What a minibinder needs against a GreA/GreB family elongation factor from Nocardia carnea

Arg98 is the residue to look at first on this target. It sits in a loop and carries a positive charge, so a binder has to decide what to place beside it. Around it the site is mixed: acidic Asp89, Glu91 and Glu106, aromatic Tyr84 and Tyr108, and a greasier stretch with Pro113, Leu114, Val131 and Pro132. The target is a GreA/GreB family elongation factor from Nocardia carnea, and the sequence used may be one domain of it.

Target sequence: MTSSSPIWLTMHAREQLEAELAELLAAQDTADAEAADQQDLLAARHQRTTRIAHIRNLLSNAVFGEDPPDDGIAEPGMVLTIRYDGTDDTETFLLGSRDAEHSDLEVYSPDSPLGAALTGARRGEQRSYKVPNGTEIAVTLLEAVPYGRTVTAASRPAR

The binder is a 64-residue minibinder that meets the target mostly through its first helix, the loop after it and the start of its second helix.

Starting design: PPPPDYDLDDPRDRAAILRRYEWTIRRLGAYADSPEEAEEYQRLKEDHTQMLALLREIERRAAQ

This is the structural model for those sequences.
């Protein structure tokens, strides 16, 4: 009954995963790819079967394209703007899965140190994350906007 | 992609090294611990290490 925690993916990523699945299934569909080198190809067949199972798991368990509530709380599906504290540097990125391409925005995983640190933050909150060399990096959340709202806003005509 | 051959006496290249150092360290925290991302993470870690070495050399020259 219960599966893994869901991950967030865009509708574009869903389309890409469905297309890849169809291609992999067509290759497996079998004009019997008993190509002459079947023994040498067993590892490739296994990799294909493993990828098919992974994609089916994503399609069954991920949340696709549903905007989170527009409440300013950082969570998967939000576009976040952060400041690196002690600097004037900011970065804007989508908090979401890196299993497929979503857009031309940078995408950071909620499971990454940065993504995990920001999850649940409200505007103005400082969070920190650790990189592998032991350095802690402090950031402040400046904005959190559902991904669907950023696409719509970018399309508004000028006045 | 490999970094360009930097001229450590050129202020523009010193600034580029610093920007790349900062970009790489920040991005090291953006990868999940997964086998699918491990090769890209390792390349990023090597890039970061190389930028740090260049910054150390810049500092060493400035102290002369």
């Amino acid at each position: 009954m219960t599966s893994s925690s869901p991950i967030w993916l865009t509708m574009h990523a869903r389309e890409q995963l469905e297309a890849e699945l169809a291609e992999l299934l067509a290759a497996q569909d079998t004009a019997d790819a008993e190509a002459a080198d079947q023994q040498d190809l067993l590892a490739a067949r296994h990799q294909r079967t493993t990828r098919i199972a992974h994609i089916r798991n994503l399609l069954s368990n991920a949340v696709f394209g549903e905007d989170p509530p527009d409440d300013g709380i950082a969570e998967p599906g939000m576009v976040l703007t952060i400041r690196y504290d002690g600097t004037d540097d900011t970065e804007t990125f989508l908090l979401g899965s890196r299993d497929a391409e979503h857009s031309d925005l940078e995408v950071y995983s909620p499971d990454s140190p940065l993504g995990a640190a920001l999850t649940g933050a409200r505007r103005g909150e400082q969070r920190s994350y650790k990189v592998p060399n032991g350095t802690e990096i402090a950031v402040t959340l400046l904005e959190a906007v559902p991904y669907g709202r950023t696409v719509t806003a970018a399309s508004r005509p000028a006045r | 992609p490999p970094p360009p051959d930097y001229d450590l006496d050129d202020p523009r290249d010193r600034a580029a090294i610093l920007r790349r150092y900062e970009w790489t360290i920040r991005r090291l925290g953006a990868y999940a611990d997964s086998p699918e991302e491990a090769e890209e993470y390792q390349r990023l870690k090597e890039d970061h290490t190389q930028m740090l070495a260049l910054l150390r050399e810049i500092e060493r020259r400035a102290a002369q």

Nothing here is measured: a computer model predicts the complexes, and the changes in binding come from scoring those predicted interfaces. Each variant is built on the running best, which at the outset is the starting design.

The first variant has two edits, glutamate in place of Arg26 and phenylalanine in place of Glu37. It is far inferior by the score, and the running best stays. Arg26, on helix 1, packs on the target's Tyr84 and Asp89, forms a salt bridge with Asp89, and makes a hydrogen bond to Tyr129 through its own backbone. Glu37, in the loop, has a salt bridge with the target's Arg98. With both changed, the model finds no dependable placement. Glutamate would probably repel Asp89 and phenylalanine cannot pair with Arg98, but the two effects can't be separated here.

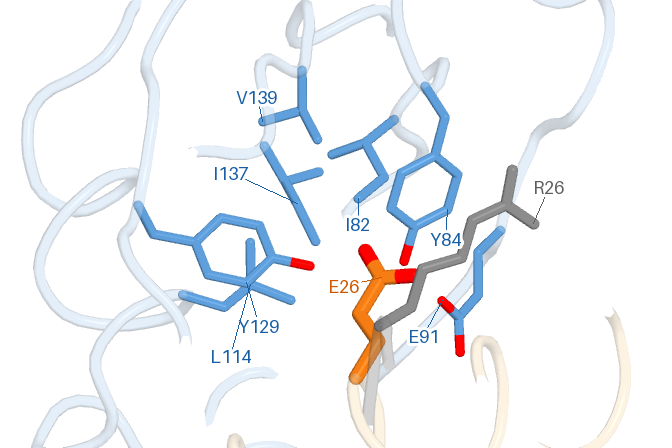
Glutamate in place of Arg26, laid onto the earlier design's pose, near the target's Tyr84, Glu91, Tyr129 and Ile137; the old side chain is gray, the new one orange and the target blue. The close-ups each come from a single predicted structure, whose polar contacts are dashed; the text goes by what most predictions agree on, which may be fewer bonds.

The second variant has one edit, serine in place of Glu40. It is computed to be strongly unfavorable and is not kept. Glu40 is on helix 2, where it forms a salt bridge with the target's Arg98. Serine is short and uncharged, so that pairing is presumably lost, and the predicted interface is no longer trustworthy. Glu37 also pairs with Arg98, though, so the contacts don't fully explain so large a drop.

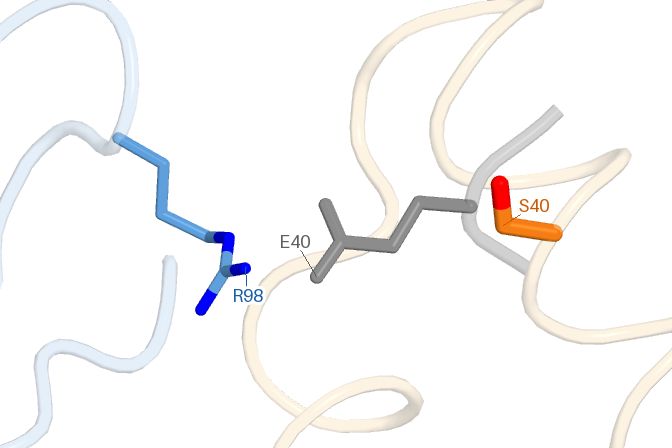
Serine in place of Glu40, laid onto the earlier design's pose, with the target's Arg98.

The third variant puts tryptophan in place of Arg27 and leucine in place of Gly29, both on helix 1. The predicted effect is negative and large, so the running best is unchanged. Arg27 has a salt bridge with the target's Glu106, though it also lies close to the like-charged Arg98. Gly29 makes backbone hydrogen bonds to Ser112 and Leu114. Tryptophan gives up the charge, and leucine adds bulk where the backbones meet; either could be the reason the model loses its confident fit.

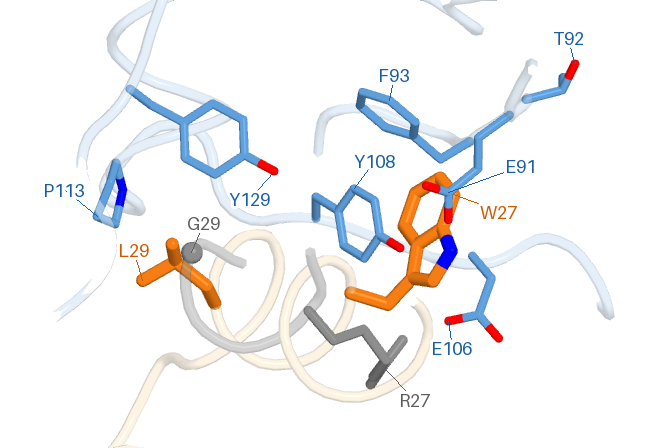
Tryptophan in place of Arg27 and leucine in place of Gly29, laid onto the earlier design's pose, near the target's Glu91, Glu106, Tyr108 and Pro113.

The fourth variant combines leucine in place of Ala30 with glutamine in place of Glu40. Predicted affinity is much lower, and neither edit is carried forward. Ala30, on helix 1, packs on the target's Tyr108, while Glu40 holds its salt bridge with Arg98. Leucine is bulkier than alanine, and glutamine is about the size of glutamate but has no charge. Crowding at 30, lost pairing at 40, or both may be at work; no reliable interface is predicted from which to judge.

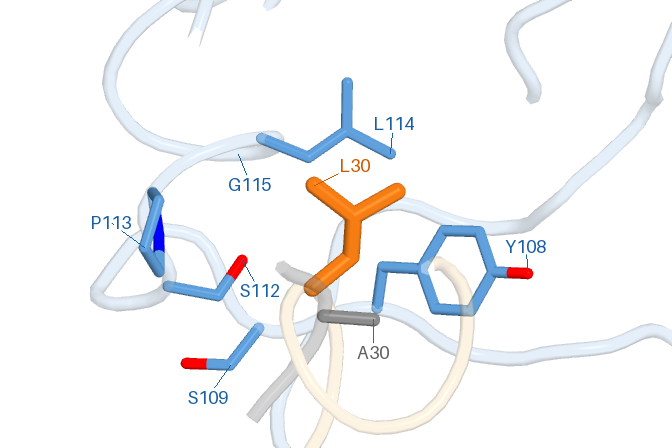
Leucine in place of Ala30, laid onto the earlier design's pose, near the target's Tyr108, Ser112, Pro113 and Leu114.

The fifth variant has a single edit, aspartate in place of Arg26. It is a far poorer predicted binder, so Arg26 remains. This arginine packs on the target's Tyr84 and Asp89 and pairs with Asp89 by charge. Aspartate is shorter and negative, so it likely sets like charge against like. With nothing else changed, this edit alone is enough to cost the model its confident binding mode.

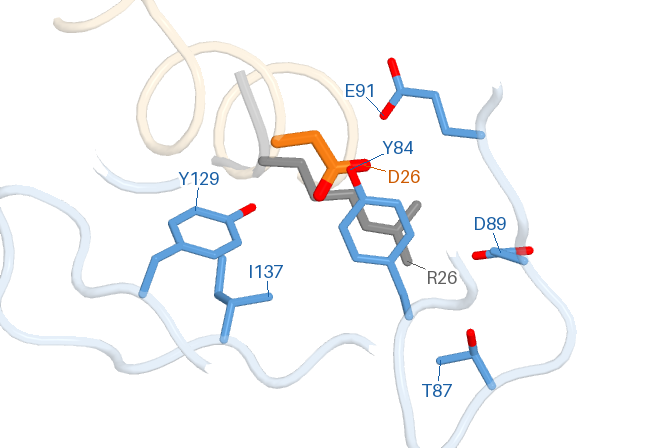
Aspartate in place of Arg26, laid onto the earlier design's pose, near the target's Tyr84, Asp89, Glu91 and Tyr129.

The sixth variant is isoleucine in place of Leu28. By the score it is far inferior, and Leu28 stays. Leu28 is on helix 1 and packs on the target's Pro132. Isoleucine has the same size and the same greasy character, differing only in where it branches, yet the predicted complex becomes unreliable. The contacts don't explain why; sensitivity to side-chain shape is possible, but it is a guess.

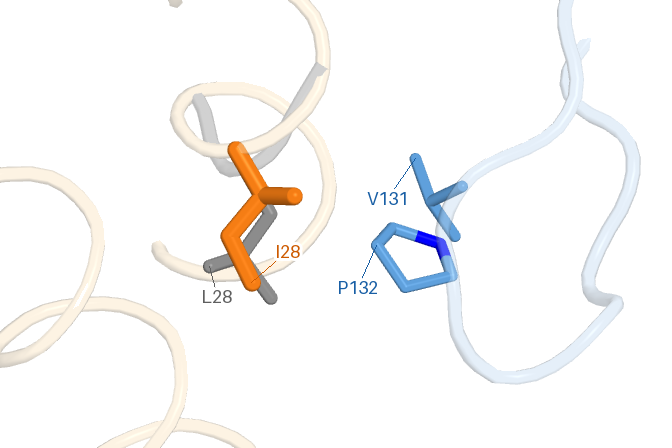
Isoleucine in place of Leu28, with the target's Val131 and Pro132.

The seventh variant puts methionine in place of Leu28 and aspartate in place of Glu37. It is computed to be favorable, a plain improvement, and becomes the running best. Met28 now packs on the target's Val131 instead of Pro132, and Asp37 keeps the salt bridge with Arg98. Elsewhere, the binder's Trp23 gains packing on Tyr84 and Asp89, and Arg26 adds Ile137. Arg27 no longer sits close to Arg98, and Ala32 gives up Asp111. Methionine is flexible and nonpolar, which suits a valine, and aspartate preserves the charge, but the gain belongs to the pair.

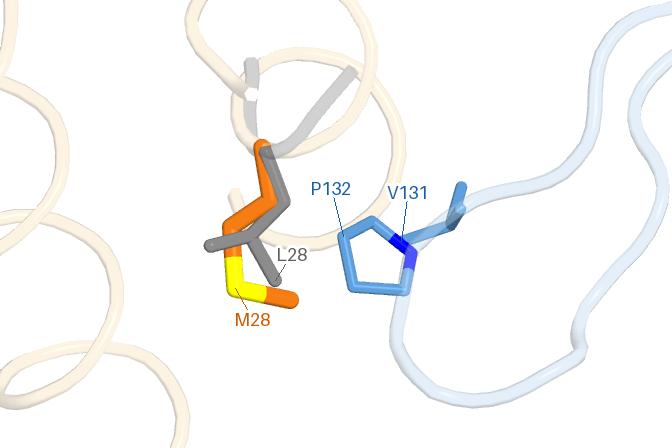
Methionine in place of Leu28, with the target's Val131 and Pro132.

The eighth variant carries glutamate in place of Ala30 and threonine in place of Ser34. The predicted effect is negative and large, and the running best holds. In that design Ala30 packs on the target's Tyr108 and Leu114, and its backbone hydrogen-bonds to Ser112. Ser34, in the loop, has only a slight contact with Ser109. A larger, charged side chain next to Leu114 is the likelier source of trouble, though the variant doesn't isolate it, and there is no confident complex to inspect.

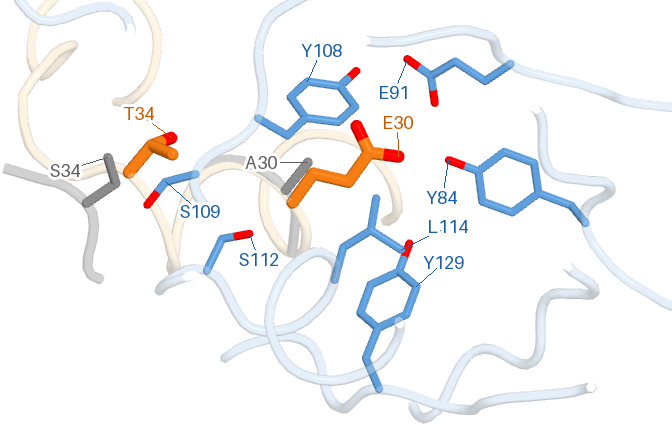
Glutamate in place of Ala30 and threonine in place of Ser34, laid onto the earlier design's pose, near the target's Tyr108, Ser109, Ser112 and Leu114.

The ninth variant has glutamate in place of Arg26 and proline in place of Ser34. It is a much poorer predicted binder and is dropped. Arg26 now packs on the target's Tyr84, Asp89 and Ile137, and keeps its salt bridge with Asp89 and its backbone hydrogen bond to Tyr129. Ser34 still only grazes Ser109. An acid facing Asp89 probably hurts, as aspartate at 26 does alone, but proline's share is unknown.

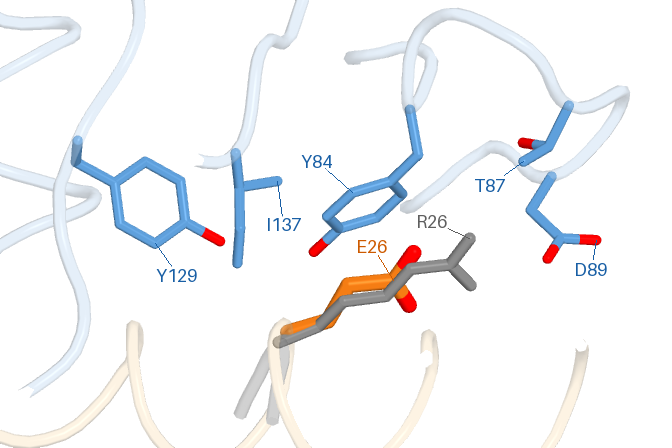
Glutamate in place of Arg26, near the target's Tyr84, Asp89, Tyr129 and Ile137.

The tenth variant is aspartate in place of Ser34, on its own. Predicted affinity is far lower, so the serine stays. Given how lightly Ser34 meets the target's Ser109, the size of the drop is surprising. The edit adds a negative charge to the loop, but the recorded contacts offer no partner or clash that accounts for the model losing its fit.

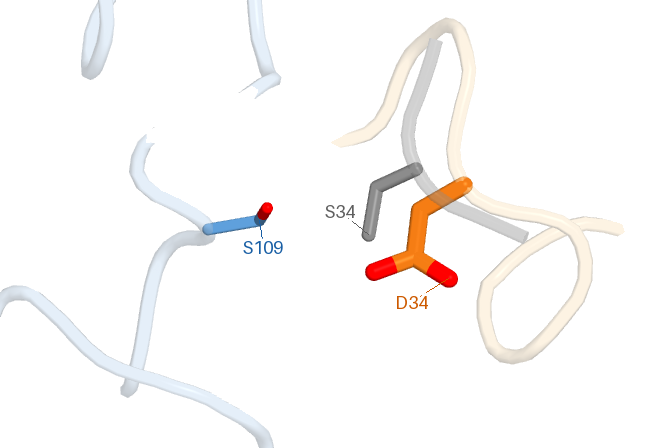
Aspartate in place of Ser34, with the target's Ser109.

The eleventh variant pairs isoleucine in place of Ala32 with aspartate in place of Ser34. It is computed to be strongly unfavorable, and the running best is untouched. Ala32, in the loop, packs on the target's Pro113 and Pro132. Aspartate at 34 is already enough to ruin the prediction by itself, so this result says little about isoleucine at 32, except that it doesn't rescue the design.

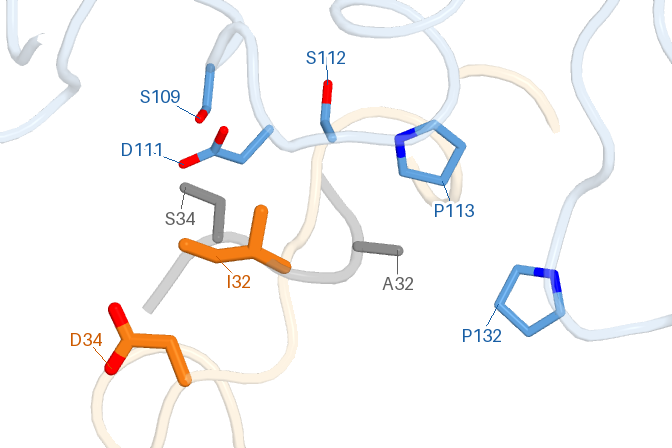
Isoleucine in place of Ala32 and aspartate in place of Ser34, near the target's Ser109, Asp111, Pro113 and Pro132.

The twelfth variant puts leucine in place of Arg27 and threonine in place of Tyr31, both on helix 1. By the score it is inferior by a wide margin, and both original residues remain. Arg27 forms a salt bridge with the target's Glu91 and both packs on and hydrogen-bonds to Tyr108. Tyr31 hydrogen-bonds to Glu106 and also packs on Tyr108. Leucine cannot pair with an acid, and threonine has no aromatic ring to lay against a tyrosine. Either loss could matter, and the predicted binding mode doesn't survive the two together.

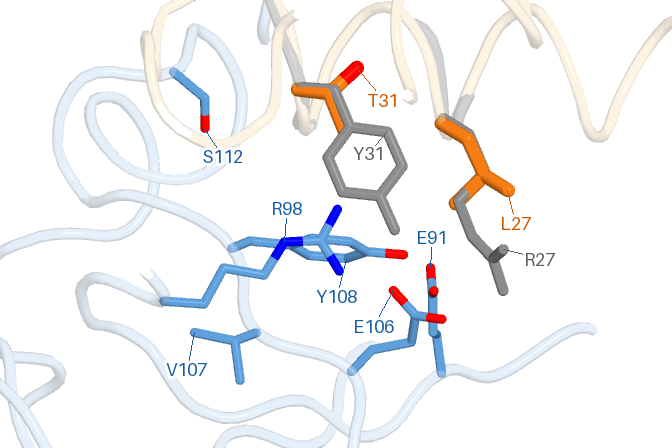
Leucine in place of Arg27 and threonine in place of Tyr31, laid onto the earlier design's pose, near the target's Glu91, Glu106 and Tyr108.

The thirteenth variant has lysine in place of Arg26 and glutamine in place of Glu36. It is a far poorer predicted binder, and neither edit is adopted. Arg26 has the contacts described above, with Asp89 at their center. Glu36, in the loop, hydrogen-bonds to the target's Ser97 and packs on Arg98. Lysine keeps the positive charge, so charge alone doesn't condemn it. Glutamine removes a negative charge beside Arg98, which may contribute, but the contacts don't settle which edit undoes the complex.

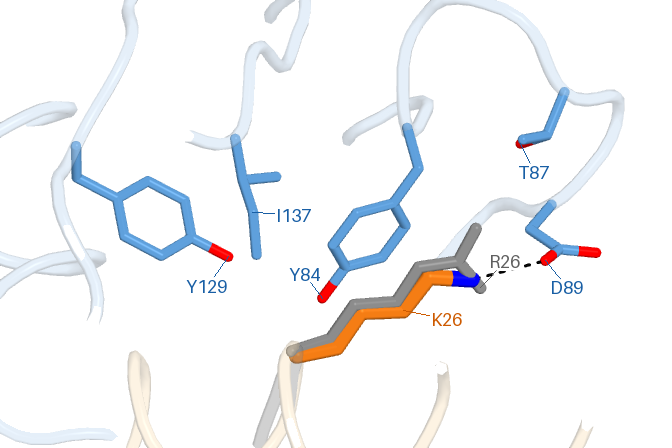
Lysine in place of Arg26, near the target's Tyr84, Asp89, Tyr129 and Ile137.

The fourteenth variant is arginine in place of Glu40. The predicted effect is positive, plainly so, and this is the new running best. In the design it replaces, Glu40 has only a marginal contact with the target's Arg98, not the salt bridge of the starting design. Arg40 packs on Arg98 despite the like charge, and the binder's Glu36 gains packing on Ser97. The long side chain's packing may outweigh the repulsion, particularly with Asp37 still pairing with Arg98, but charge alone would not have predicted this.

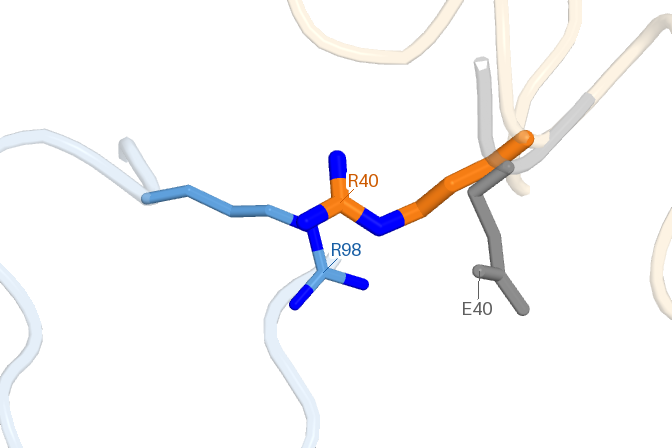
Arginine in place of Glu40, with the target's Arg98.

The fifteenth variant carries threonine in place of Ile25 and threonine in place of Leu44. Predicted affinity is higher, again by a plain step, and both edits carry forward. Ile25, on helix 1, packs on the target's Val131 and Thr135, and Thr25 packs on the same two. Position 44, on helix 2, has no steady contact with the target before or after. The contacts therefore don't explain the gain, nor say which threonine brings it.

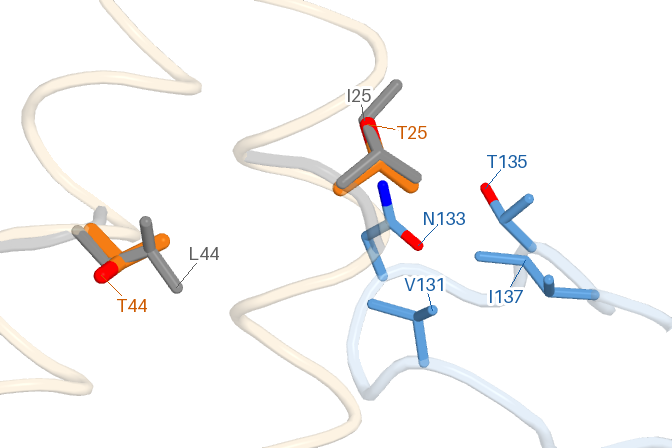
Threonine in place of Ile25 and threonine in place of Leu44, near the target's Val131, Asn133, Thr135 and Ile137.

The sixteenth variant has isoleucine in place of Arg26 and aspartate in place of Met28. It is computed to be strongly unfavorable, so the running best stands. Isoleucine cannot form the salt bridge that Arg26 has with the target's Asp89, and aspartate puts a charge where Met28 packs on Val131. Both changes look costly on simple chemistry, but they come together, and the model gives no confident interface that might divide the blame.

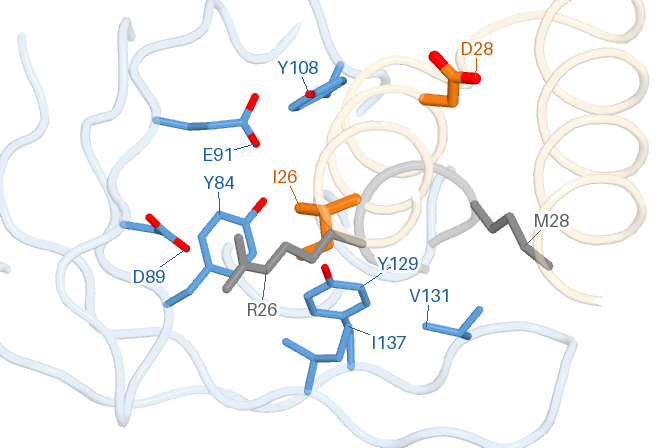
Isoleucine in place of Arg26 and aspartate in place of Met28, laid onto the earlier design's pose, near the target's Tyr84, Asp89, Val131 and Ile137.

The seventeenth variant puts glutamate in place of Ala30 and glutamate in place of Arg40. It is far inferior by the score, and the running best is unchanged. Ala30 packs on the target's Tyr108 and Leu114 with a backbone hydrogen bond to Ser112, while Arg40 packs on Arg98. An earlier running best had glutamate at 40 and still gave a confident complex, so the bulk and charge at 30 are the stronger suspect, though not a proven one.

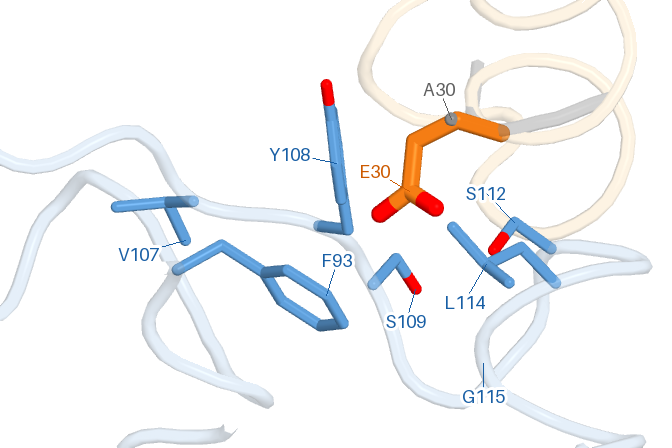
Glutamate in place of Ala30, laid onto the earlier design's pose, near the target's Tyr108, Ser112, Pro113's neighbor Leu114 and Gly115.

The best design overall is therefore the one from the fifteenth variant, with Thr25, Met28, Asp37, Arg40 and Thr44. It is predicted to be a far better binder than the starting design.

Best design: PPPPDYDLDDPRDRAAILRRYEWTTRRMGAYADSPEDAERYQRTKEDHTQMLALLREIERRAAQ

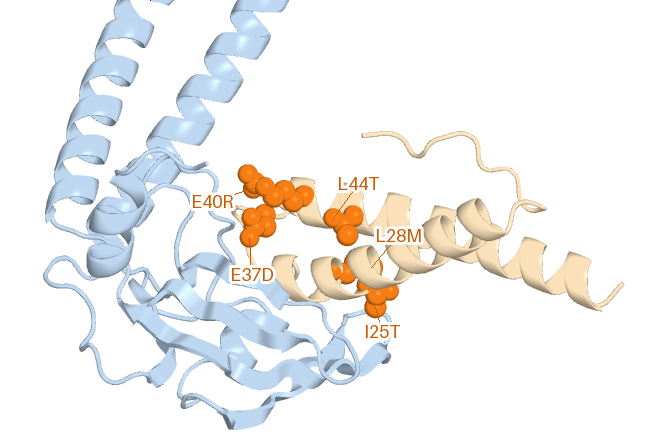
The whole final complex, with the target in pale blue, the binder in pale orange and the side chains that differ from the start as orange spheres.

So what does this target want from a binder? The predictions favor a helix with a positive side chain facing Asp89. Arg26 does that job, helped by Arg19, and aspartate there fails alone. Lysine and isoleucine at 26 were seen only alongside other edits, so they are less clearly excluded. Next to it, Trp23 offers an aromatic surface to Tyr84, and Arg27 and Tyr31 address Glu91, Glu106 and Tyr108 with charge, hydrogen bonds and packing.

Where the helix runs close to the target, the predictions favor small residues: Gly29 and Ala30, by Ser112 and Leu114. Every larger replacement tried there fails, though always in company. Facing Val131, a flexible nonpolar side chain such as Met28 does well, while isoleucine at 28 fails alone for no visible reason. Thr25 is compatible with Val131 and Thr135.

Around Arg98, the predictions favor acids in the loop, Glu36 and Asp37, with a long Arg40 packing alongside. Serine at 40 fails in the starting design, so that position needs more than a short polar residue. Keep Ser34, since aspartate there is predicted to be very costly even though its contact is slight. Above all, avoid acids facing Asp89, and be wary of bulk or charge where the helix lies close to the target.